# Substitutions in a minibinder against a MarR-type protein

The target is a helix-turn-helix MarR-type domain-containing protein from Actinomycetes. Its binding site is mostly helical, with a few loop residues, and mixes nonpolar, polar and charged side chains. The binder is a helical minibinder of 77 residues.

Target sequence: MRLVTSRDLTLLFTALAAACETKVRARMAEAGHSEVRTVHGYVFQHLLTGPVRVTDLAGLLGMTPQGASKVAAEMERVGYVARRVSPDDQRARVIEITPYGREAVEAGRAARAAVTEELLGALEAPEEFLDGLTRLSDATGALRDLLARRLRPQ

Starting binder sequence: MTEEEKEEENKEKKKISLRLLDILEEYIDKELGKKLKEKIEKAKTAAEILDHILDAEMEAESEEAKGFLGAMQFDFF

Backbone model:
């Protein structure tokens, strides 16, 4: 089927981004992580370098305090994080990644790599495609802007 | 972040999120998409917009819809 929209990059990139999320989620479920959500991955990013104060989580994620509390509670229920009283401040609680959470991080890396190989395998010239994407990222600043958001000050 | 920067962030995130939702509504349950659009339009902060997207992802029943709602989160993280 030839798509009338085959030159509409906004539509194509949106559809492909969603397809990638769906494929990663399916592979995560196969790896025993059927309850993982996209937001869990971003919380993990902050936890890999050490425990995080619960009160800081909302700012780190760009969420409301209520939303961050719900995400933290969900991750604790699933077993991805554990709460602790901070050794430096008895009034503060921190969350830290559990061994099961570390399994999810590794499964996520494997799932994204597998989805990448699957998609590139559909192309006759994958390196030319990646080069083109890199040039578009440079021209738009897309990757730079993404990384700046991830390094947002607390 | 200053209050002016937060307000500009909200305007930008709202514009992007609503545009993505216009593209995506064919892949999301129609009532869920309509509800999300209304909540995004009324949101006063970027954090509220993200919360609404996360809630919609939890409500979505199909993996395709969850994939799209997951992709909408990329602009926030």
């Amino acid at each position: 089927m030839r798509l009338v929209t085959s030159r509409d990059l906004t539509l194509l990139f949106t559809a492909l981004a969603a397809a990638c999320e769906t494929k990663v989620r399916a592979r995560m479920a196969e790896a025993g992580h059927s309850e993982v959500r996209t937001v869990h991955g971003y919380v993990f990013q902050h936890l890999l370098t050490g425990p995080v104060r619960v009160t800081d989580l909302a700012g780190l994620l760009g969420m409301t305090p209520q939303g961050a509390s719900k995400v933290a509670a969900e991750m604790e229920r699933v077993g991805y994080v554990a709460r602790r009283v901070s050794p430096d401040d008895q009034r503060a609680r921190v969350i830290e990644i559990t061994p099961y959470g570390r399994e999810a991080v590794e499964a996520g890396r494997a799932a994204r790599a597998a989805v990448t190989e699957e998609l590139l395998g559909a192309l006759e010239a994958p390196e030319e495609f990646l080069d083109g994407l890199t040039r578009l990222s440079d021209a738009t600043g897309a990757l730079r802007d993404l990384l700046a958001r991830r390094l947002r000050p607390q | 972040m200053t209050e002016e920067e937060k307000e500009e962030e909200n305007k930008e995130k709202k514009k992007i999120s609503l545009r993505l939702l216009d593209i995506l509504e064919e892949y999301i349950d129609k009532e869920l998409g309509k509800k999300l659009k209304e909540k995004i339009e009324k949101a006063k902060t970027a954090a509220e917009i993200l919360d609404h997207i996360l809630d919609a992802e939890m409500e979505a029943e199909s993996e395709e819809a969850k994939g799209f709602l997951g992709a909408m989160q990329f602009d926030f993280f």

All structures and outcomes here are model predictions, and none comes from an experiment. Each trial makes substitutions in the baseline, the best design so far, and is compared with it.

## Trial 1: Phe74His

Carrying Phe74His, the binder is predicted to bind more strongly than the starting design. Phe74, on binder helix 4, rests against target Glu21 and makes a backbone hydrogen bond to target Arg149. Histidine loses that bond but both touches and hydrogen-bonds to target Glu21 and Tyr42. Its ring nitrogens likely satisfy polar groups that a phenyl ring cannot. The substitution enters the baseline.

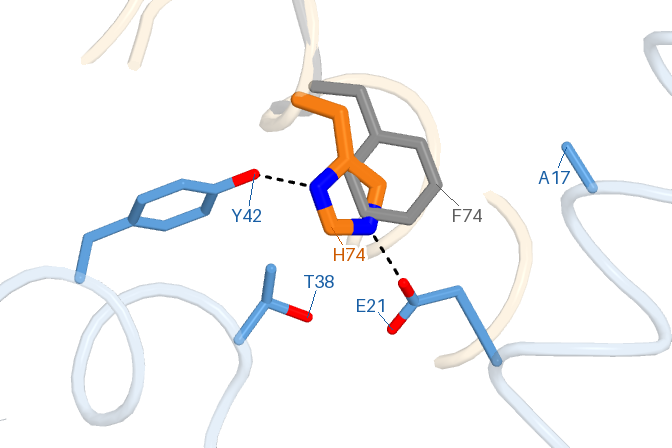
Phe74His, with the old side chain in gray, the new one in orange, and target Ala17, Glu21, Thr38 and Tyr42 in blue. Dashes in these pictures mark polar contacts in a single prediction; the text counts only contacts that most of the models share.

## Trial 2: Glu57Ala+Lys66Arg

Glu57Ala+Lys66Arg in the binder weakens predicted binding. Alanine removes the salt bridges from helix 3 to target Arg25 and Arg37, while Arg66 on helix 4 keeps a positive charge near Arg25 without lysine's packing. Lost charge pairing is a plausible cause, though the two effects are not separated. The baseline stands.

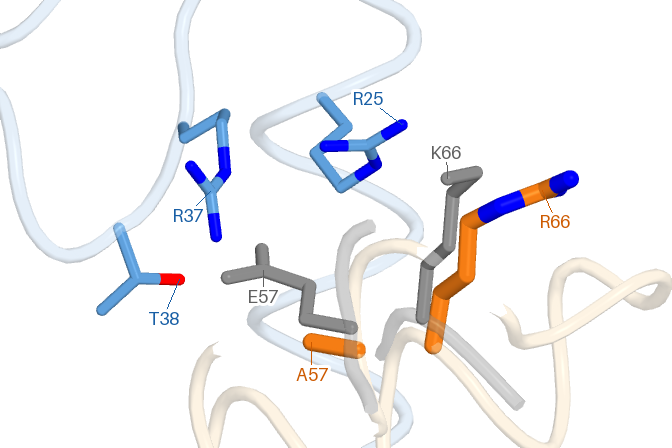
Glu57Ala+Lys66Arg with target Arg25, Arg37 and Thr38.

## Trial 3: Met58Trp+Phe77Glu

Under Met58Trp+Phe77Glu, computed affinity drops sharply. In the baseline, Met58 on helix 3 lies against target Arg37, and the terminal Phe77 nestles against target Val39, Tyr42 and Leu61. The variant cannot be placed reliably on the target, so its contacts are unknown. A charge on that nonpolar patch may be costly, as may tryptophan's bulk. Neither is kept.

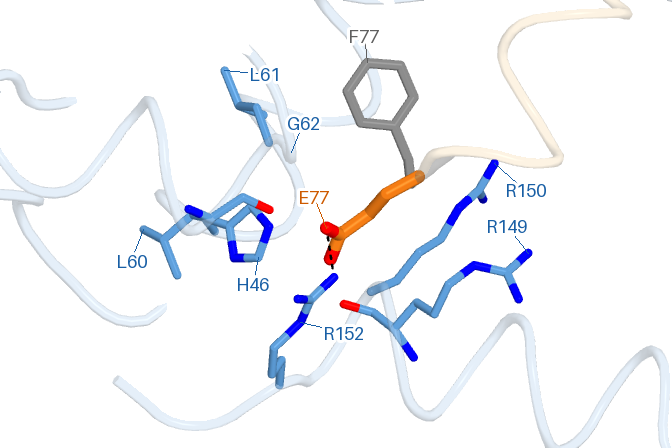
Phe77Glu with nearby target residues, including Leu61, Arg149 and Arg150.

## Trial 4: Glu63Pro+Phe77His

Binding after Glu63Pro+Phe77His is predicted to be weaker. Proline on helix 4 trades a salt bridge with target Arg25 for a backbone hydrogen bond to target Thr22. Binder His77 still meets target Tyr42 and Leu61 but no longer Val39. Either loss could outweigh the contacts gained elsewhere with target Met63 and Thr64. The pair is dropped.

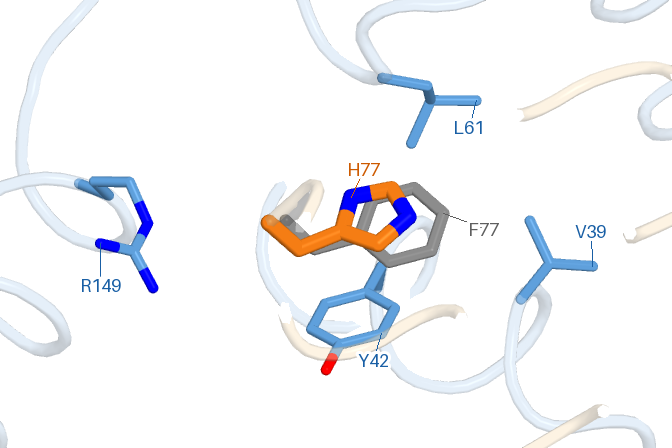
Phe77His with target Val39, Tyr42, Leu61 and Arg149.

## Trial 5: Phe68Ala

Phe68Ala, when placed in the baseline, shifts modelled binding favorably. Phe68 on helix 4 presses against target Ala18. Alanine only grazes it, and binder Ala71 now settles against Ala18. Removing the large ring may let the helix sit more comfortably. Ala68 is carried forward with His74.

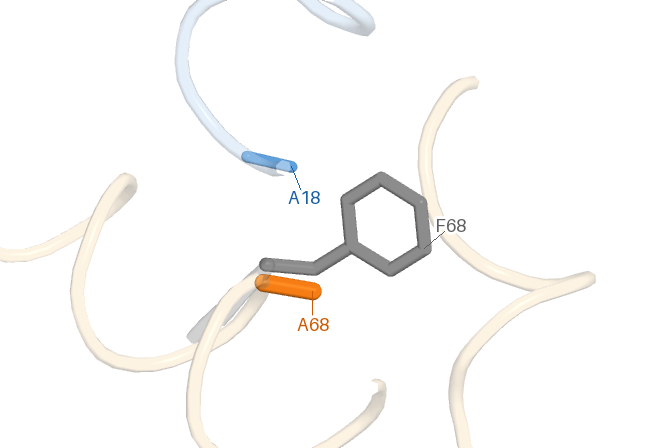
Phe68Ala with target Ala18.

## Trial 6: Leu50Tyr+Asp75Gln

Carrying Leu50Tyr+Asp75Gln, the binder is expected to bind more weakly. Tyr50 on helix 3 keeps leucine's contact with target Met63, while Gln75 on helix 4 loses a faint contact with target Arg149. Binder Leu54 gains contact with Met63, but binder Gln73 loses its hydrogen bond to the backbone of target Val39. That indirect loss may explain the decline. Both substitutions are discarded.

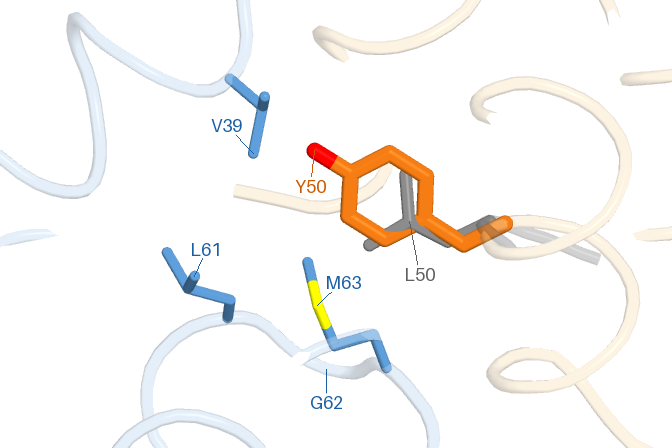
Leu50Tyr with target Val39, Leu61, Gly62 and Met63.

## Trial 7: Met58Tyr

Met58Tyr in the binder leaves predicted binding essentially as is. Both side chains lie against target Arg37 and Glu74, suggesting that the ring fits but adds little. The baseline keeps Met58.

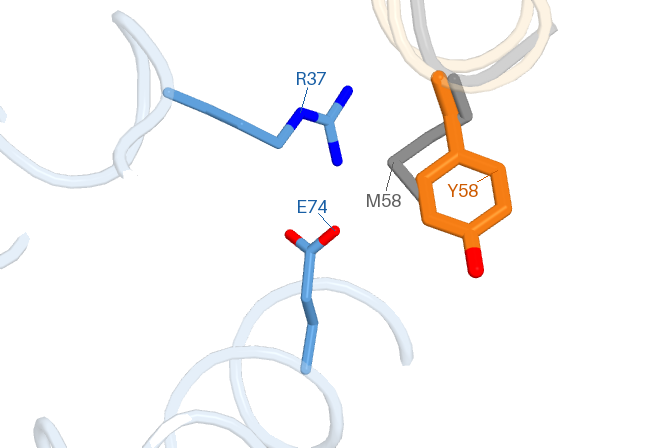
Met58Tyr with target Arg37 and Glu74.

## Trial 8: Arg19Leu+Glu64Gly

Under Arg19Leu+Glu64Gly, computed affinity holds about steady. On helix 1, Arg19 has no lasting target contact, and leucine merely brushes target Thr10. Position 64 on helix 4 skims target Thr22 before and after. Both positions appear peripheral, and neither substitution is kept.

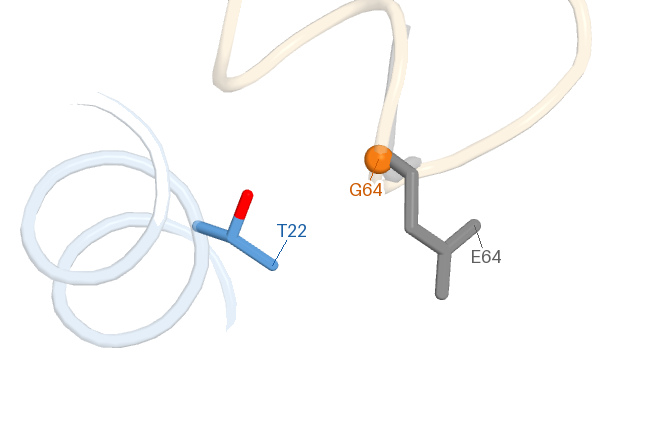
Glu64Gly with target Thr22.

## Trial 9: Met58Tyr+Asp75Asn

Binding after Met58Tyr+Asp75Asn is predicted to be much the same. Binder Tyr58 contacts target Arg37 but this time not Glu74. Binder Asn75, like aspartate, hardly reaches target Arg149, so there seems to be no strong charge pair to lose. The baseline is unchanged.

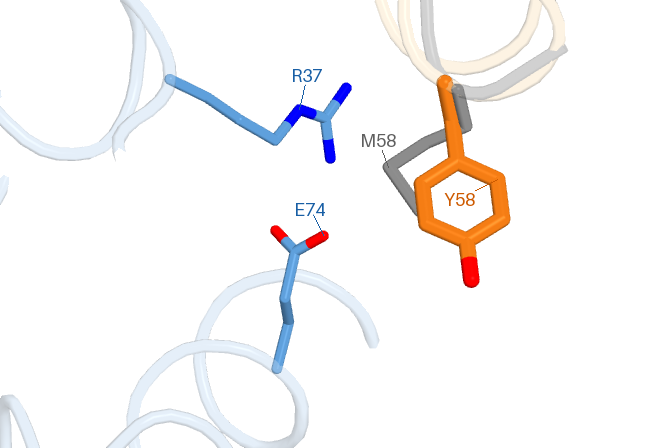
Met58Tyr beside target Arg37 and Glu74.

## Trial 10: Ile23Thr+His74Tyr

Ile23Thr+His74Tyr, when placed in the baseline, leaves modelled binding about where it was. Thr23 on helix 1 preserves the contact with target Thr14. Binder Tyr74 gives up target Tyr42 but still hydrogen-bonds to target Glu21, and it lies against target Ala17, Glu21 and Thr38. The added packing may offset the lost bond. Ile23 and His74 stay.

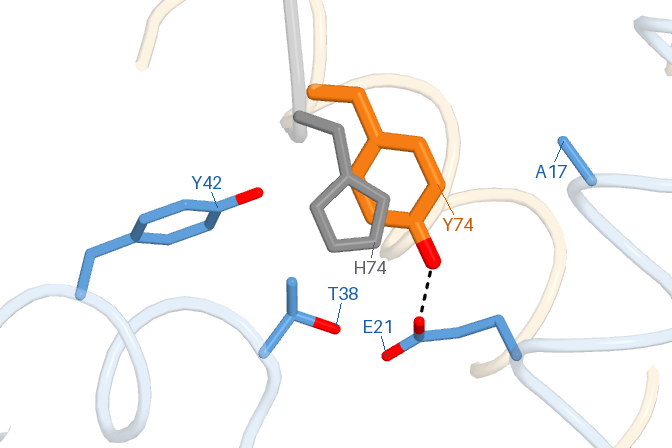
His74Tyr with target Ala17, Glu21, Thr38 and Tyr42.

## Trial 11: Gln73His

Carrying Gln73His, the binder is predicted to bind far more weakly. Gln73 on helix 4 rests on target Thr38 and hydrogen-bonds to the backbone of target Val39. Histidine keeps the packing but loses the bond, probably because its rigid ring cannot match the reach and angle of glutamine's amide. Gln73 is retained.

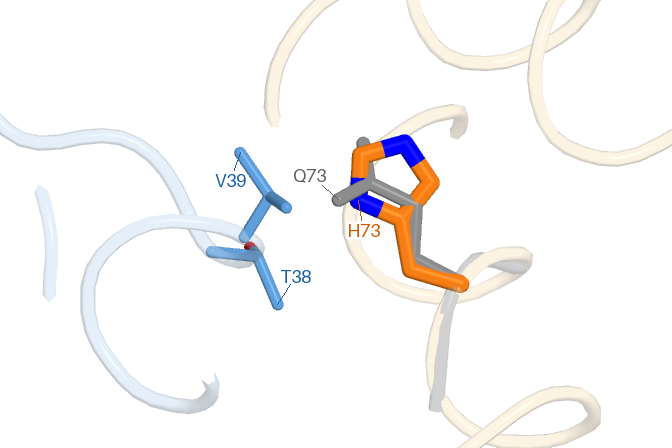
Gln73His with target Thr38 and Val39.

## Trial 12: Glu64His

Glu64His in the binder makes little difference to computed binding. Either side chain only grazes target Thr22, consistent with a position at the rim of the interface. The baseline keeps Glu64.

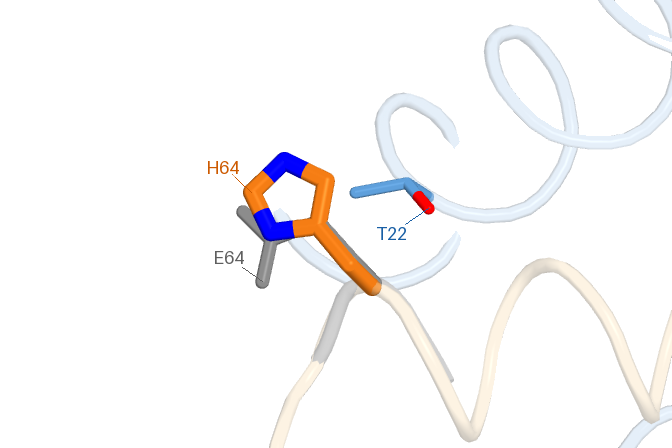
Glu64His with target Thr22.

## Trial 13: Ala46Lys+Leu54Val

Under Ala46Lys+Leu54Val, predicted affinity goes up. Both positions are on helix 3, and neither Ala46 nor Lys46 holds a target contact. Leu54 touches target Val39 and makes a backbone hydrogen bond to target Arg37. Valine loses that bond but touches both Val39 and target Met63.

Other contacts rearrange. Binder Glu57 exchanges its salt bridge with target Arg37 for a hydrogen bond to the backbone of target Thr38. Binder Met58 leaves Arg37, binder Lys66 brings a like charge near it, and binder Phe77 leaves Val39. The shorter valine may allow a better overall fit, but neither substitution can be credited alone. Both enter the baseline.

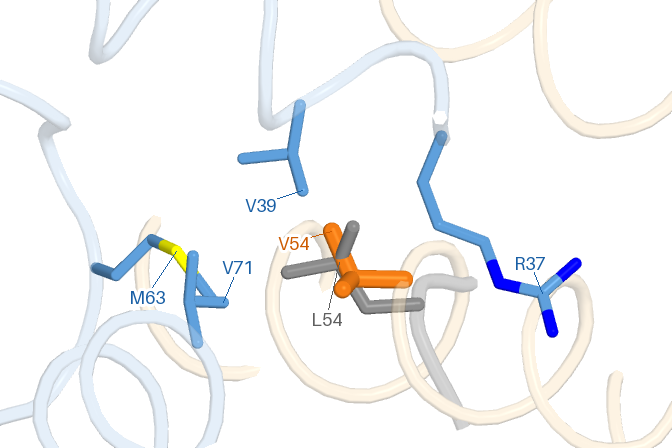
Leu54Val with target Arg37, Val39, Met63 and Val71.

## Trial 14: Asn10Asp

Binding after Asn10Asp is expected to be about the same. This helix 1 position makes no persistent target contact with either residue, so the new charge probably has nothing to pair with. Asn10 stays.

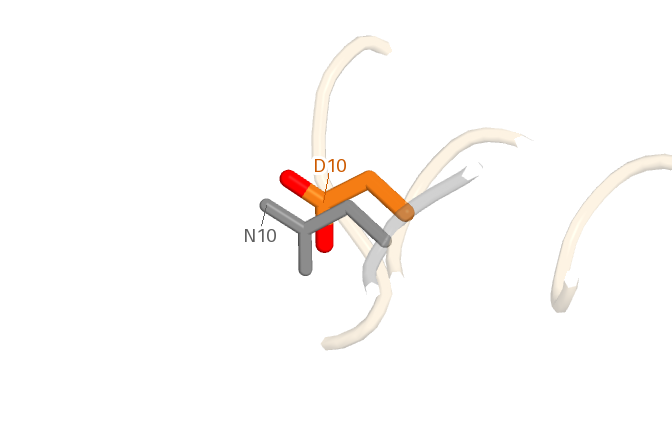
Asn10Asp, with no target residue close enough to be drawn.

## Trial 15: Asp75Asn

Asp75Asn, when placed in the baseline, leaves predicted binding roughly unchanged. The contact with target Arg149 remains marginal, and binder Met58 returns to target Arg37 without evident benefit. The charge at binder position 75 appears dispensable, but the baseline keeps aspartate.

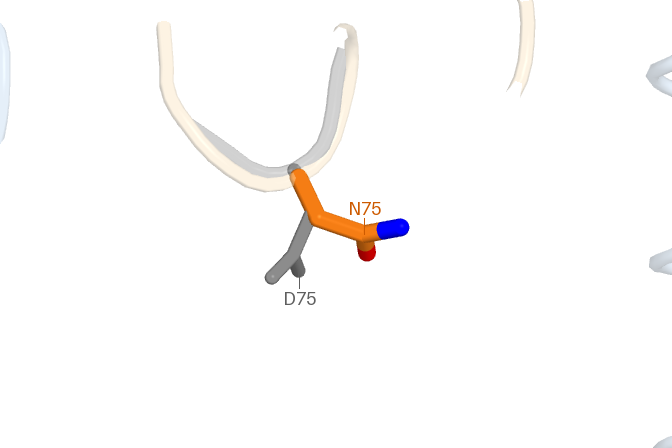
Asp75Asn, with no target residue near enough to show.

## Trial 16: Leu50Asp

Carrying Leu50Asp, the binder is predicted to bind far more weakly. Leucine covers target Met63, whereas aspartate only brushes target Gly62, and binder Phe77 also loses target Leu61. New contacts with target Thr14 and Arg37 evidently do not compensate. A short, charged side chain likely suits this nonpolar patch poorly. Leu50 stays.

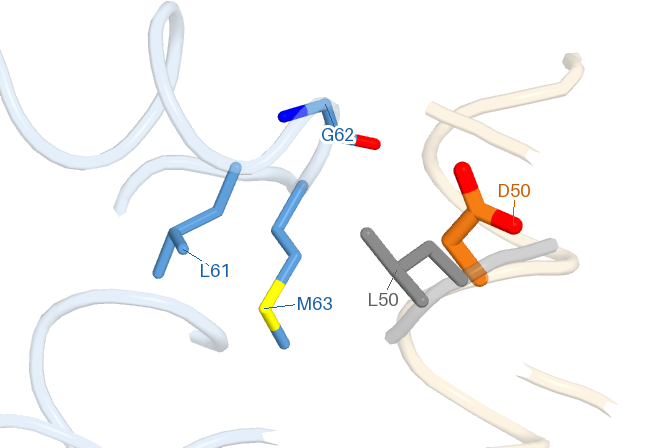
Leu50Asp with target Leu61, Gly62 and Met63.

## The final design

The best design carries Ala46Lys+Leu54Val+Phe68Ala+Phe74His. It is predicted to bind far better than the starting design, and its interface is modelled with confidence.

Final binder sequence: MTEEEKEEENKEKKKISLRLLDILEEYIDKELGKKLKEKIEKAKTKAEILDHIVDAEMEAESEEAKGALGAMQHDFF

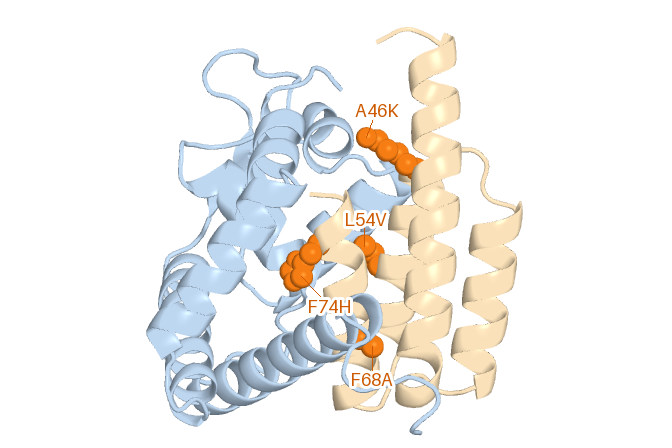
The final complex, with the target in pale blue, the binder in pale orange, and side chains that differ from the start as orange spheres.

## What this target wants from a binder

The predictions favor well-placed hydrogen bonds from binder helix 4: glutamine at 73 for the backbone of target Val39, and a polar ring at 74 for target Glu21. Histidine there also bonds to target Tyr42, and tyrosine appears comparable, though it is seen only alongside Ile23Thr. At binder position 68, opposite target Ala18, they favor alanine over phenylalanine.

Around target Val39, Tyr42, Leu61 and Met63, they favor nonpolar binder residues: Leu50, Val54 (seen only with Lys46) and probably Phe77. Binder Glu57 and Glu63 pair with target Arg25 and seem worth keeping acidic, although, as with Phe77, the evidence comes from paired substitutions.

Binder positions 10, 19 and 64 appear indifferent to the substitutions tried, and Met58Tyr and Asp75Asn are tolerated. The predictions argue most clearly against putting aspartate at binder position 50 and against losing the hydrogen bond from binder Gln73 to the target backbone.